Engineer: The target is a putative Se/S carrier protein-like domain-containing protein from Chloroflexota: MAKTFSVLLFHTSSHAIRAEKLLEEKGTACKLIPVPRHLSSDCGVCVRVRRQDRDKAEKLLEGAGVEVVEVHDL

The starting antibody Fv, with heavy (H:) and light (L:) chains each numbered sequentially, is: VH: EVQLQQSGVELVRAGSSVKMSCKASGYTFEKQRINWVKQRPGQGLEWIGYNFLNLDFAAYNEKFKGKTTLTVDKSSSTAYMQLRSLTSEDSAVYFCARLSWRKSAKNRSYWGQGTTLTVSS VL: DIQMTQIPSSLSASLGDRVSISCRASQDLEKAINWYQQKPDGTIKLLIYFANKLASGVPSRFSGSGSGTDYSLTISNLEQEDIATYFCQQRNRRPITFGGGTKLEIK

Here is the predicted structure of the unmutated complex.
């Protein structure tokens, strides 16, 4: 099975860091990575998740008040 | 081009409820919030909440949580806001809006034209 | 809740003028602030996002600046079409909150 990913963009690096921490605490595999070059962002980092976890991750973050600015499938 | 088209003017009696709509056209709403904003003369703009068309989630401003219900119909790309137990304080223009943070054409900010609600005694 | 104090509440200026509108937040916004224009017919559009980034299709005479709790919108070389009410809006924390607005008139 080929792995496919999504990236979540945030307003600030502080939001991205909070997002990574929250997702890890909730057991969702994720990684803080530099924003891919083909995307533009207000800050230089984003959170990568597996595509299958995209909607769950977004819902967890929104529920905790960590606003996701954009979601991009890779 | 994305457009948000809101339902028409509402004149309703105090104590009743009303449900207004916000129809999105021009692309899929996947991964986007539909926000609702209230504007009364002299009160400025108040954020009510948002939901997604494709994510089973809504967030509310606590001030409005007992007053409003936000729902969606994914098949018609339409967001709805219901206001209950109407009083004169609910008379306002209500906007739906996509509040974008990007400069790219993919995710521009768009506002509906507003729905004017007048609540009569 | 983050309170947004916007000044002035109204402003009268001449064509060609340079004006500034201020928003002060009760907490650090980390530049998570937008500026909107509401035309007299009620339509609203985004001017500036993330404190200082110009939205697509917006003339460069609009600019934003600031950091922390203090932010401003500057309009240079005022034109007749700039008659509007201007709002700042923060998205650093929910609930999303707006400044009280600045009504701009051209005399």
């Amino acid at each position: 099975m080929a792995k496919t990913f999504s990236v979540l963009l945030f307003h600030t690096s502080s939001h991205a860091i909070r997002a990574e921490k929250l997702l890890e605490e909730k057991g969702t595999a994720c990684k803080l990575i530099p924003v891919p070059r083909h995307l533009s962002s207000d800050c230089g980092v984003c959170v990568r998740v597996r595509r299958q976890d995209r909607d769950k991750a977004e819902k967890l973050l929104e529920g905790a008040g960590v606003e996701v600015v954009e979601v991009h499938d890779l | 081009e994305v457009q948000l088209q809101q339902s028409g003017v509402e004149l309703v009696r105090a104590g009743s409820s009303v449900k207004m709509s916000c129809k999105a056209s021009g692309y899929t709403f996947e991964k986007q919030r539909i926000n609702w904003v209230k504007q009364r003369p002299g009160q400025g703009l108040e954020w009510i909440g948002y939901n997604f068309l494709n994510l089973d989630f809504a967030a509310y401003n606590e001030k409005f949580k007992g007053k409003t219900t936000l729902t969606v119909d994914k098949s018609s790309s339409t967001a709805y806001m219901q206001l209950r137990s109407l009083t004169s304080e609910d008379s306002a223009v209500y906007f739906c809006a996509r509040l974008s943070w990007r400069k790219s054409a993919k995710n521009r900010s768009y506002w509906g034209q507003g729905t004017t609600l007048t609540v009569s005694s | 809740d983050i309170q947004m104090t916007q000044i002035p509440s109204s402003l009268s200026a001449s064509l060609g003028d340079r004006v500034s509108i201020s928003c002060r937040a009760s907490q650090d916004l980390e530049k998570a602030i937008n500026w909107y224009q509401q035309k007299p017919d009620g339509t609203i559009k985004l001017l500036i996002y993330f404190a200082n980034k110009l939205a697509s299709g917006v003339p460069s005479r609009f600019s934003g600046s600031g950091s922390g709790t203090d932010y401003s919108l500057t309009i240079s070389n005022l034109e007749q079409e700039d008659i509007a009410t201007y709002f700042c809006q923060q998205r650093n924390r929910r609930p999303i909150t707006f400044g009280g607005g600045t009504k701009l008139e051209i005399k």

Analyst: All structures and binding changes here are computed, not measured.

Engineer: Tighter or looser binding after H:R33→Y, H:L55→P and L:F50→L?

Analyst: Far looser, by prediction. In the baseline, H:R33 in CDR-H1 pairs with target E62 and E67, H:L55 in CDR-H2 rests against target D55, E58 and K59, and L:F50 in CDR-L2 meets target D42. This candidate has no reliable pose, so no single replacement can be blamed.

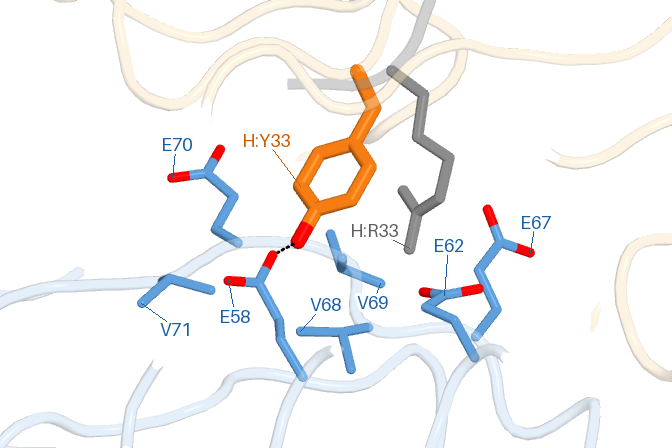
H:R33→Y near target E62, E67 and V68, with the old side chain gray, the new one orange and target residues blue. In every panel, a dashed line is a polar contact in that particular model; only those that persist from model to model count as bonds in the text.

Engineer: Should L:A32→V bind worse than the baseline?

Analyst: No, it should bind better, and it becomes the baseline. This CDR-L1 alanine has no lasting contact, whereas valine reaches target histidine H11, probably filling space beside the ring. H:R33 also gains a salt bridge to target E58.

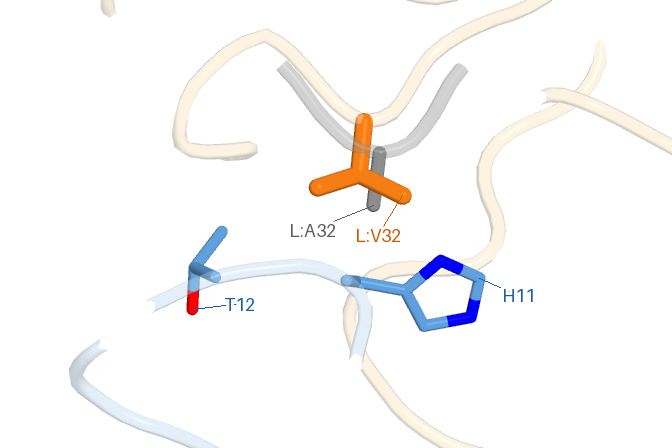
L:A32→V beside target H11 and T12.

Engineer: Is L:K53→Q expected to enhance or reduce affinity?

Analyst: Expected to do neither, so the baseline stays. The CDR-L2 lysine only grazes target D42, leaving little to lose when glutamine makes no contact.

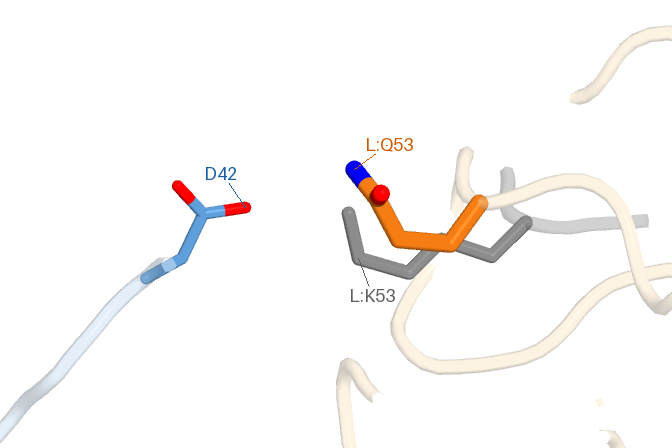
L:K53→Q near target D42.

Engineer: Is binding diminished with H:N107→S?

Analyst: No, it is predicted to be about level, and the baseline stands. Neither side chain at this CDR-H3 position steadily engages the target.

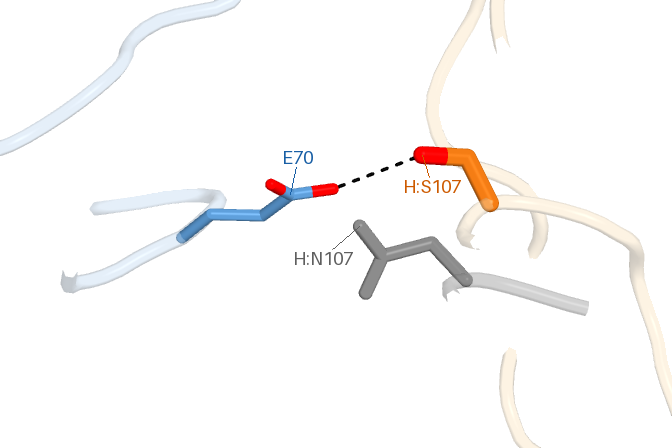
H:N107→S with target E70.

Engineer: Is H:N107→Q deleterious?

Analyst: No, it is modelled as neutral and is not kept. The longer glutamine finds no partner either, which suggests this position contributes little.

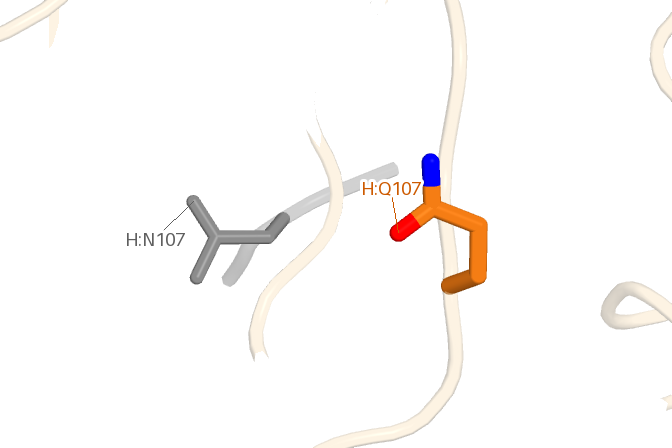
H:N107→Q, with the old binder laid onto the new pose and no target residue close enough to draw.

Engineer: Can a candidate with H:K31→R, H:W101→P and H:K106→Q out-bind the baseline?

Analyst: Yes, by prediction, and all three carry forward. In CDR-H1, H:K31 has no stable contact in the baseline, while arginine bridges to target D55 and E58, despite the like charge of target R54 nearby. In CDR-H3, proline gives up tryptophan's hydrogen bond to target H11 and only brushes V69. Position H:106 makes no contact either way. The new salt bridges may help, but the credit belongs to the group.

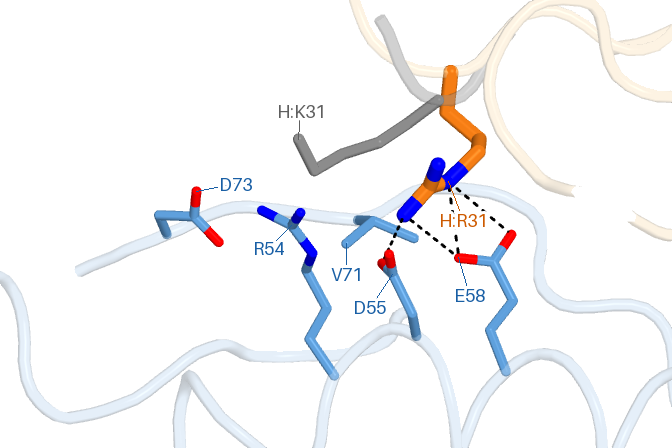
H:K31→R among target R54, D55, E58, V71 and D73.

Engineer: Tighter or looser after H:Y50→K?

Analyst: Tighter in the model, making this the baseline. The CDR-H2 tyrosine hydrogen-bonds to target E62, whereas lysine forms salt bridges with both E62 and E67. A positive charge between two carboxylates plausibly explains the gain. Nearby, H:R33 switches from target E62 to E58, and L:R94 picks up E62.

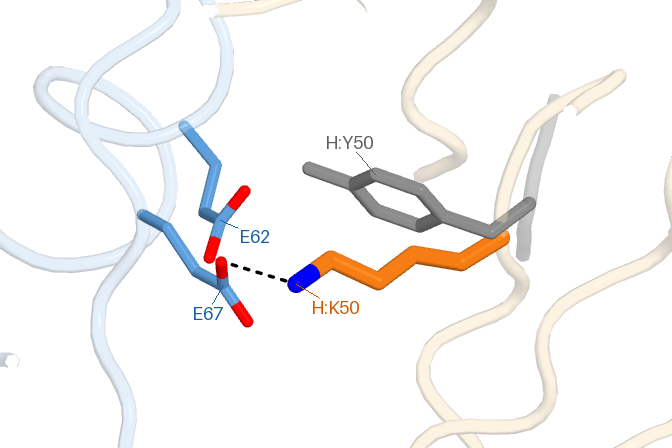
H:Y50→K with target E62 and E67.

Engineer: Should we expect worse binding from H:F52→S, L:F50→Y and L:R94→K?

Analyst: Yes, worse is predicted, so they are dropped. Serine in CDR-H2 loses the phenylalanine's packing against target E58 and E62. Lysine in CDR-L3 keeps touching target G65 but loses arginine's E62 salt bridge and E67 contact. L:Y50 only skims target H11 and T12, where phenylalanine rests on T12. Weaker coverage around E62 is a plausible cause.

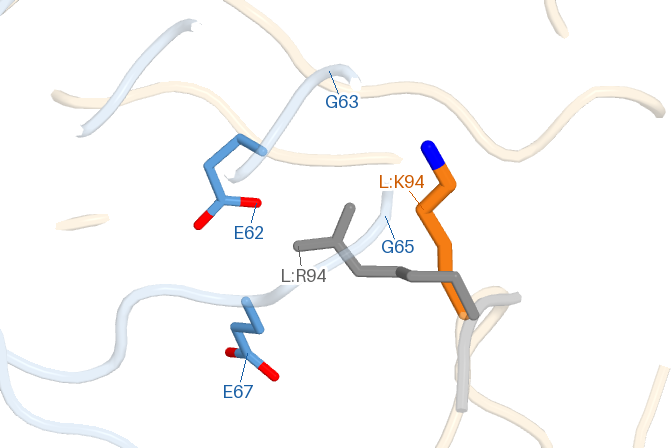
L:R94→K near target E62, G63, G65 and E67.

Engineer: Are H:F52→V, H:D56→N and L:R94→H together enhancing or reducing?

Analyst: Expected to be reducing, and the baseline holds. Valine hardly reaches target E58, and histidine makes only glancing contact with target E62, G65 and E67. In CDR-H2, H:N56 loses a marginal contact with target K59. Shorter side chains at H:52 and L:94 again seem to cover this patch poorly, though their effects aren't separated.

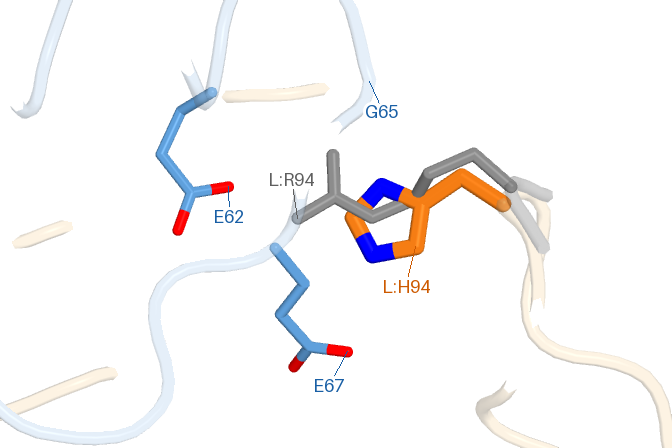
L:R94→H near target E62, G65 and E67.

Engineer: Does H:L53→A diminish binding?

Analyst: No, predicted binding is undiminished, and the baseline is unchanged. Although it lies in CDR-H2, neither leucine nor alanine holds a contact with the target.

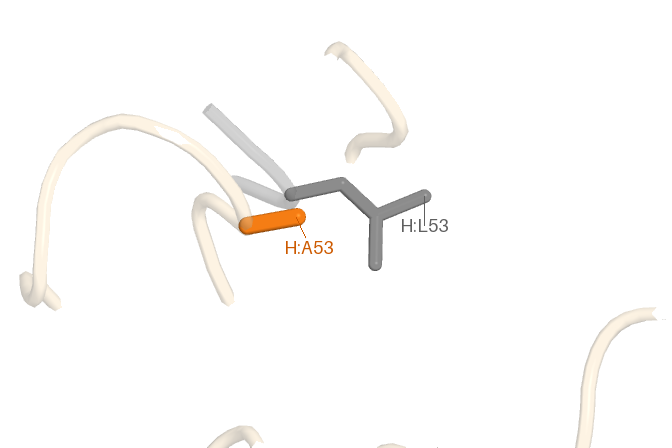
H:L53→A, with no target residue close enough to draw.

Engineer: Is L:N92→F deleterious?

Analyst: No, it computes as neutral, so asparagine stays. This CDR-L3 position keeps its backbone hydrogen bond to target H15 and trades a side-chain hydrogen bond for packing against that histidine. L:E30 loses its bond to target T12. The changes appear to balance.

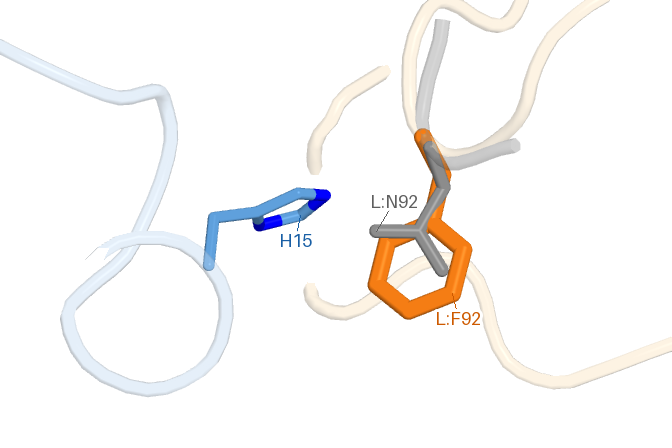
L:N92→F beside target H15.

Engineer: Can H:F52→Y, H:F57→W and L:V32→A beat the baseline?

Analyst: No, the candidate is predicted to fall far short and is discarded. H:Y52 keeps its packing and adds a hydrogen bond to target E62. H:W57, in CDR-H2, covers target K59, E62 and G63 as phenylalanine does, and L:A32 still meets target H11. These contacts don't explain the drop. Undoing the valine may contribute, as may crowding by the larger rings.

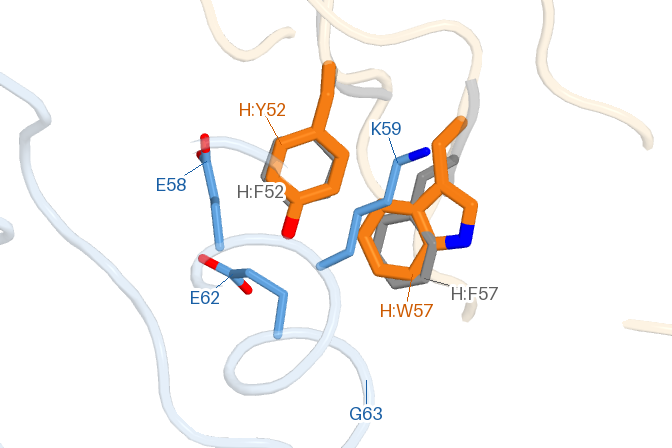
H:F57→W and H:F52→Y against target E58, K59, E62 and G63.

Engineer: Tighter or looser after H:F52→M?

Analyst: Neither, really, in the prediction, so phenylalanine stays. Methionine lets go of target E58 but still lies against E62. A long nonpolar side chain seems sufficient here, even without a ring.

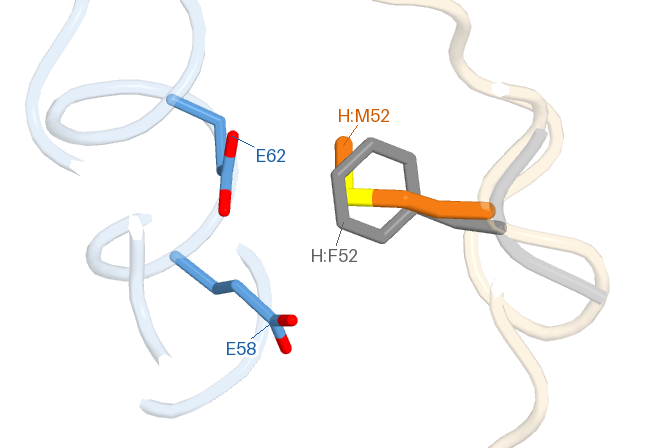
H:F52→M beside target E58 and E62.

Engineer: Should H:R33→S, L:K53→S and L:R94→Y bind worse than the baseline?

Analyst: No, they should bind about the same, and none is kept. The serines give up salt bridges, H:R33's to target E58 and the one L:K53 now makes to target D42. Tyrosine replaces L:R94's bridge to target E62 with a hydrogen bond and lies across E62, G65 and E67. Either those bridges matter little or tyrosine compensates.

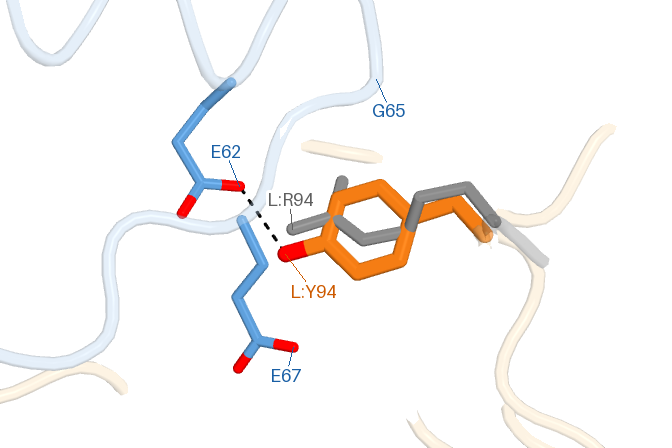
L:R94→Y near target E62, G65 and E67.

Engineer: Is L:F50→Y alone enhancing or reducing?

Analyst: Expected to be neither, and the baseline remains. Tyrosine exchanges packing against target T12 for a faint touch on H11, and L:K53 loses its bridge to target D42. That points to H:F52→S or L:R94→K as the likelier culprit in the earlier candidate containing all three.

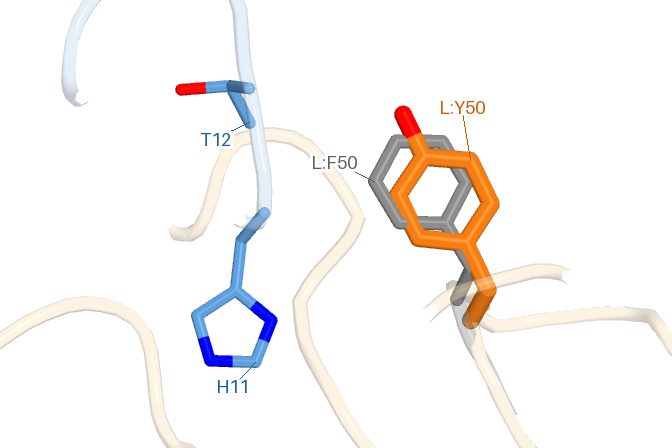
L:F50→Y near target H11 and T12.

Engineer: Is binding diminished with H:R31→Y?

Analyst: No, it is modelled as about equal, so arginine stays. Tyrosine loses the bridges to target D55 and E58 and the contact with V71, but also removes a positive charge near target R54. That relief may offset the loss, and it cautions against crediting H:K31→R alone for the earlier gain.

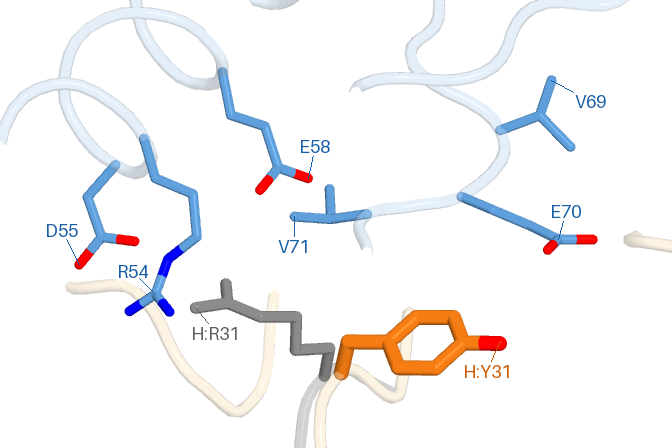
H:R31→Y near target R54, D55, E58 and V71.

Engineer: Are H:F57→L, L:E30→R and L:R94→I deleterious?

Analyst: Yes, strongly so by prediction, and they are rejected. H:L57 contacts target E58 and K59 but leaves E62 and G63. In CDR-L1, arginine loses glutamate's hydrogen bonds to target T12 and S14. L:I94 packs and gains a backbone hydrogen bond to target G65, but cannot pair with E62's charge. H:F52 and H:L55 also lose contacts, so the damage looks spread across the interface.

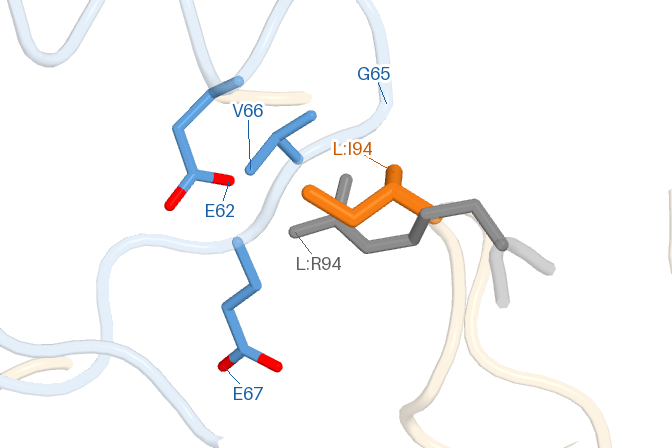
L:R94→I near target E62, G65, V66 and E67.

Engineer: Which design comes out best overall?

Analyst: The one carrying L:A32→V, H:K31→R, H:W101→P, H:K106→Q and H:Y50→K. It has a confident modelled interface and is predicted to bind far better than the start: VH: EVQLQQSGVELVRAGSSVKMSCKASGYTFERQRINWVKQRPGQGLEWIGKNFLNLDFAAYNEKFKGKTTLTVDKSSSTAYMQLRSLTSEDSAVYFCARLSPRKSAQNRSYWGQGTTLTVSS VL: DIQMTQIPSSLSASLGDRVSISCRASQDLEKVINWYQQKPDGTIKLLIYFANKLASGVPSRFSGSGSGTDYSLTISNLEQEDIATYFCQQRNRRPITFGGGTKLEIK

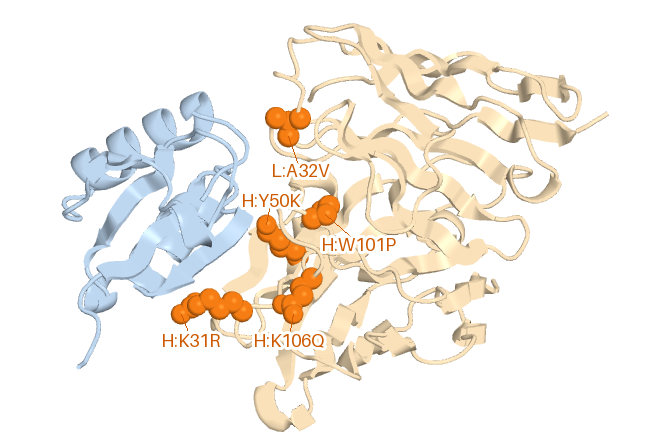
The whole final complex, target pale blue and binder pale orange, with side chains that differ from the start as orange spheres.

Engineer: What does this target want from a binder?

Analyst: The predictions favor lysine at H:50, pairing with target E62 and E67, and valine at L:32, against target H11. Each gives a predicted gain on its own.

Around the target helix bearing E58, K59 and E62, they favor broad nonpolar cover: phenylalanine or methionine at H:52, with H:L55 and H:F57 alongside. L:94 appears to need a long side chain that bonds to target E62, such as arginine or possibly tyrosine. L:E30 supplies hydrogen bonds to target T12 and S14.

Not every salt bridge counts, since those from H:31, H:33 and L:53 can go with little predicted change. H:53, H:107, L:50 and L:92 also tolerate the single replacements tried.

The predictions argue against combinations that shrink H:52 and L:94, enlarge both CDR-H2 phenylalanines while undoing L:V32, or reverse L:E30's charge while stripping contacts from target E62. Those warnings apply to groups, and the individual costs remain uncertain.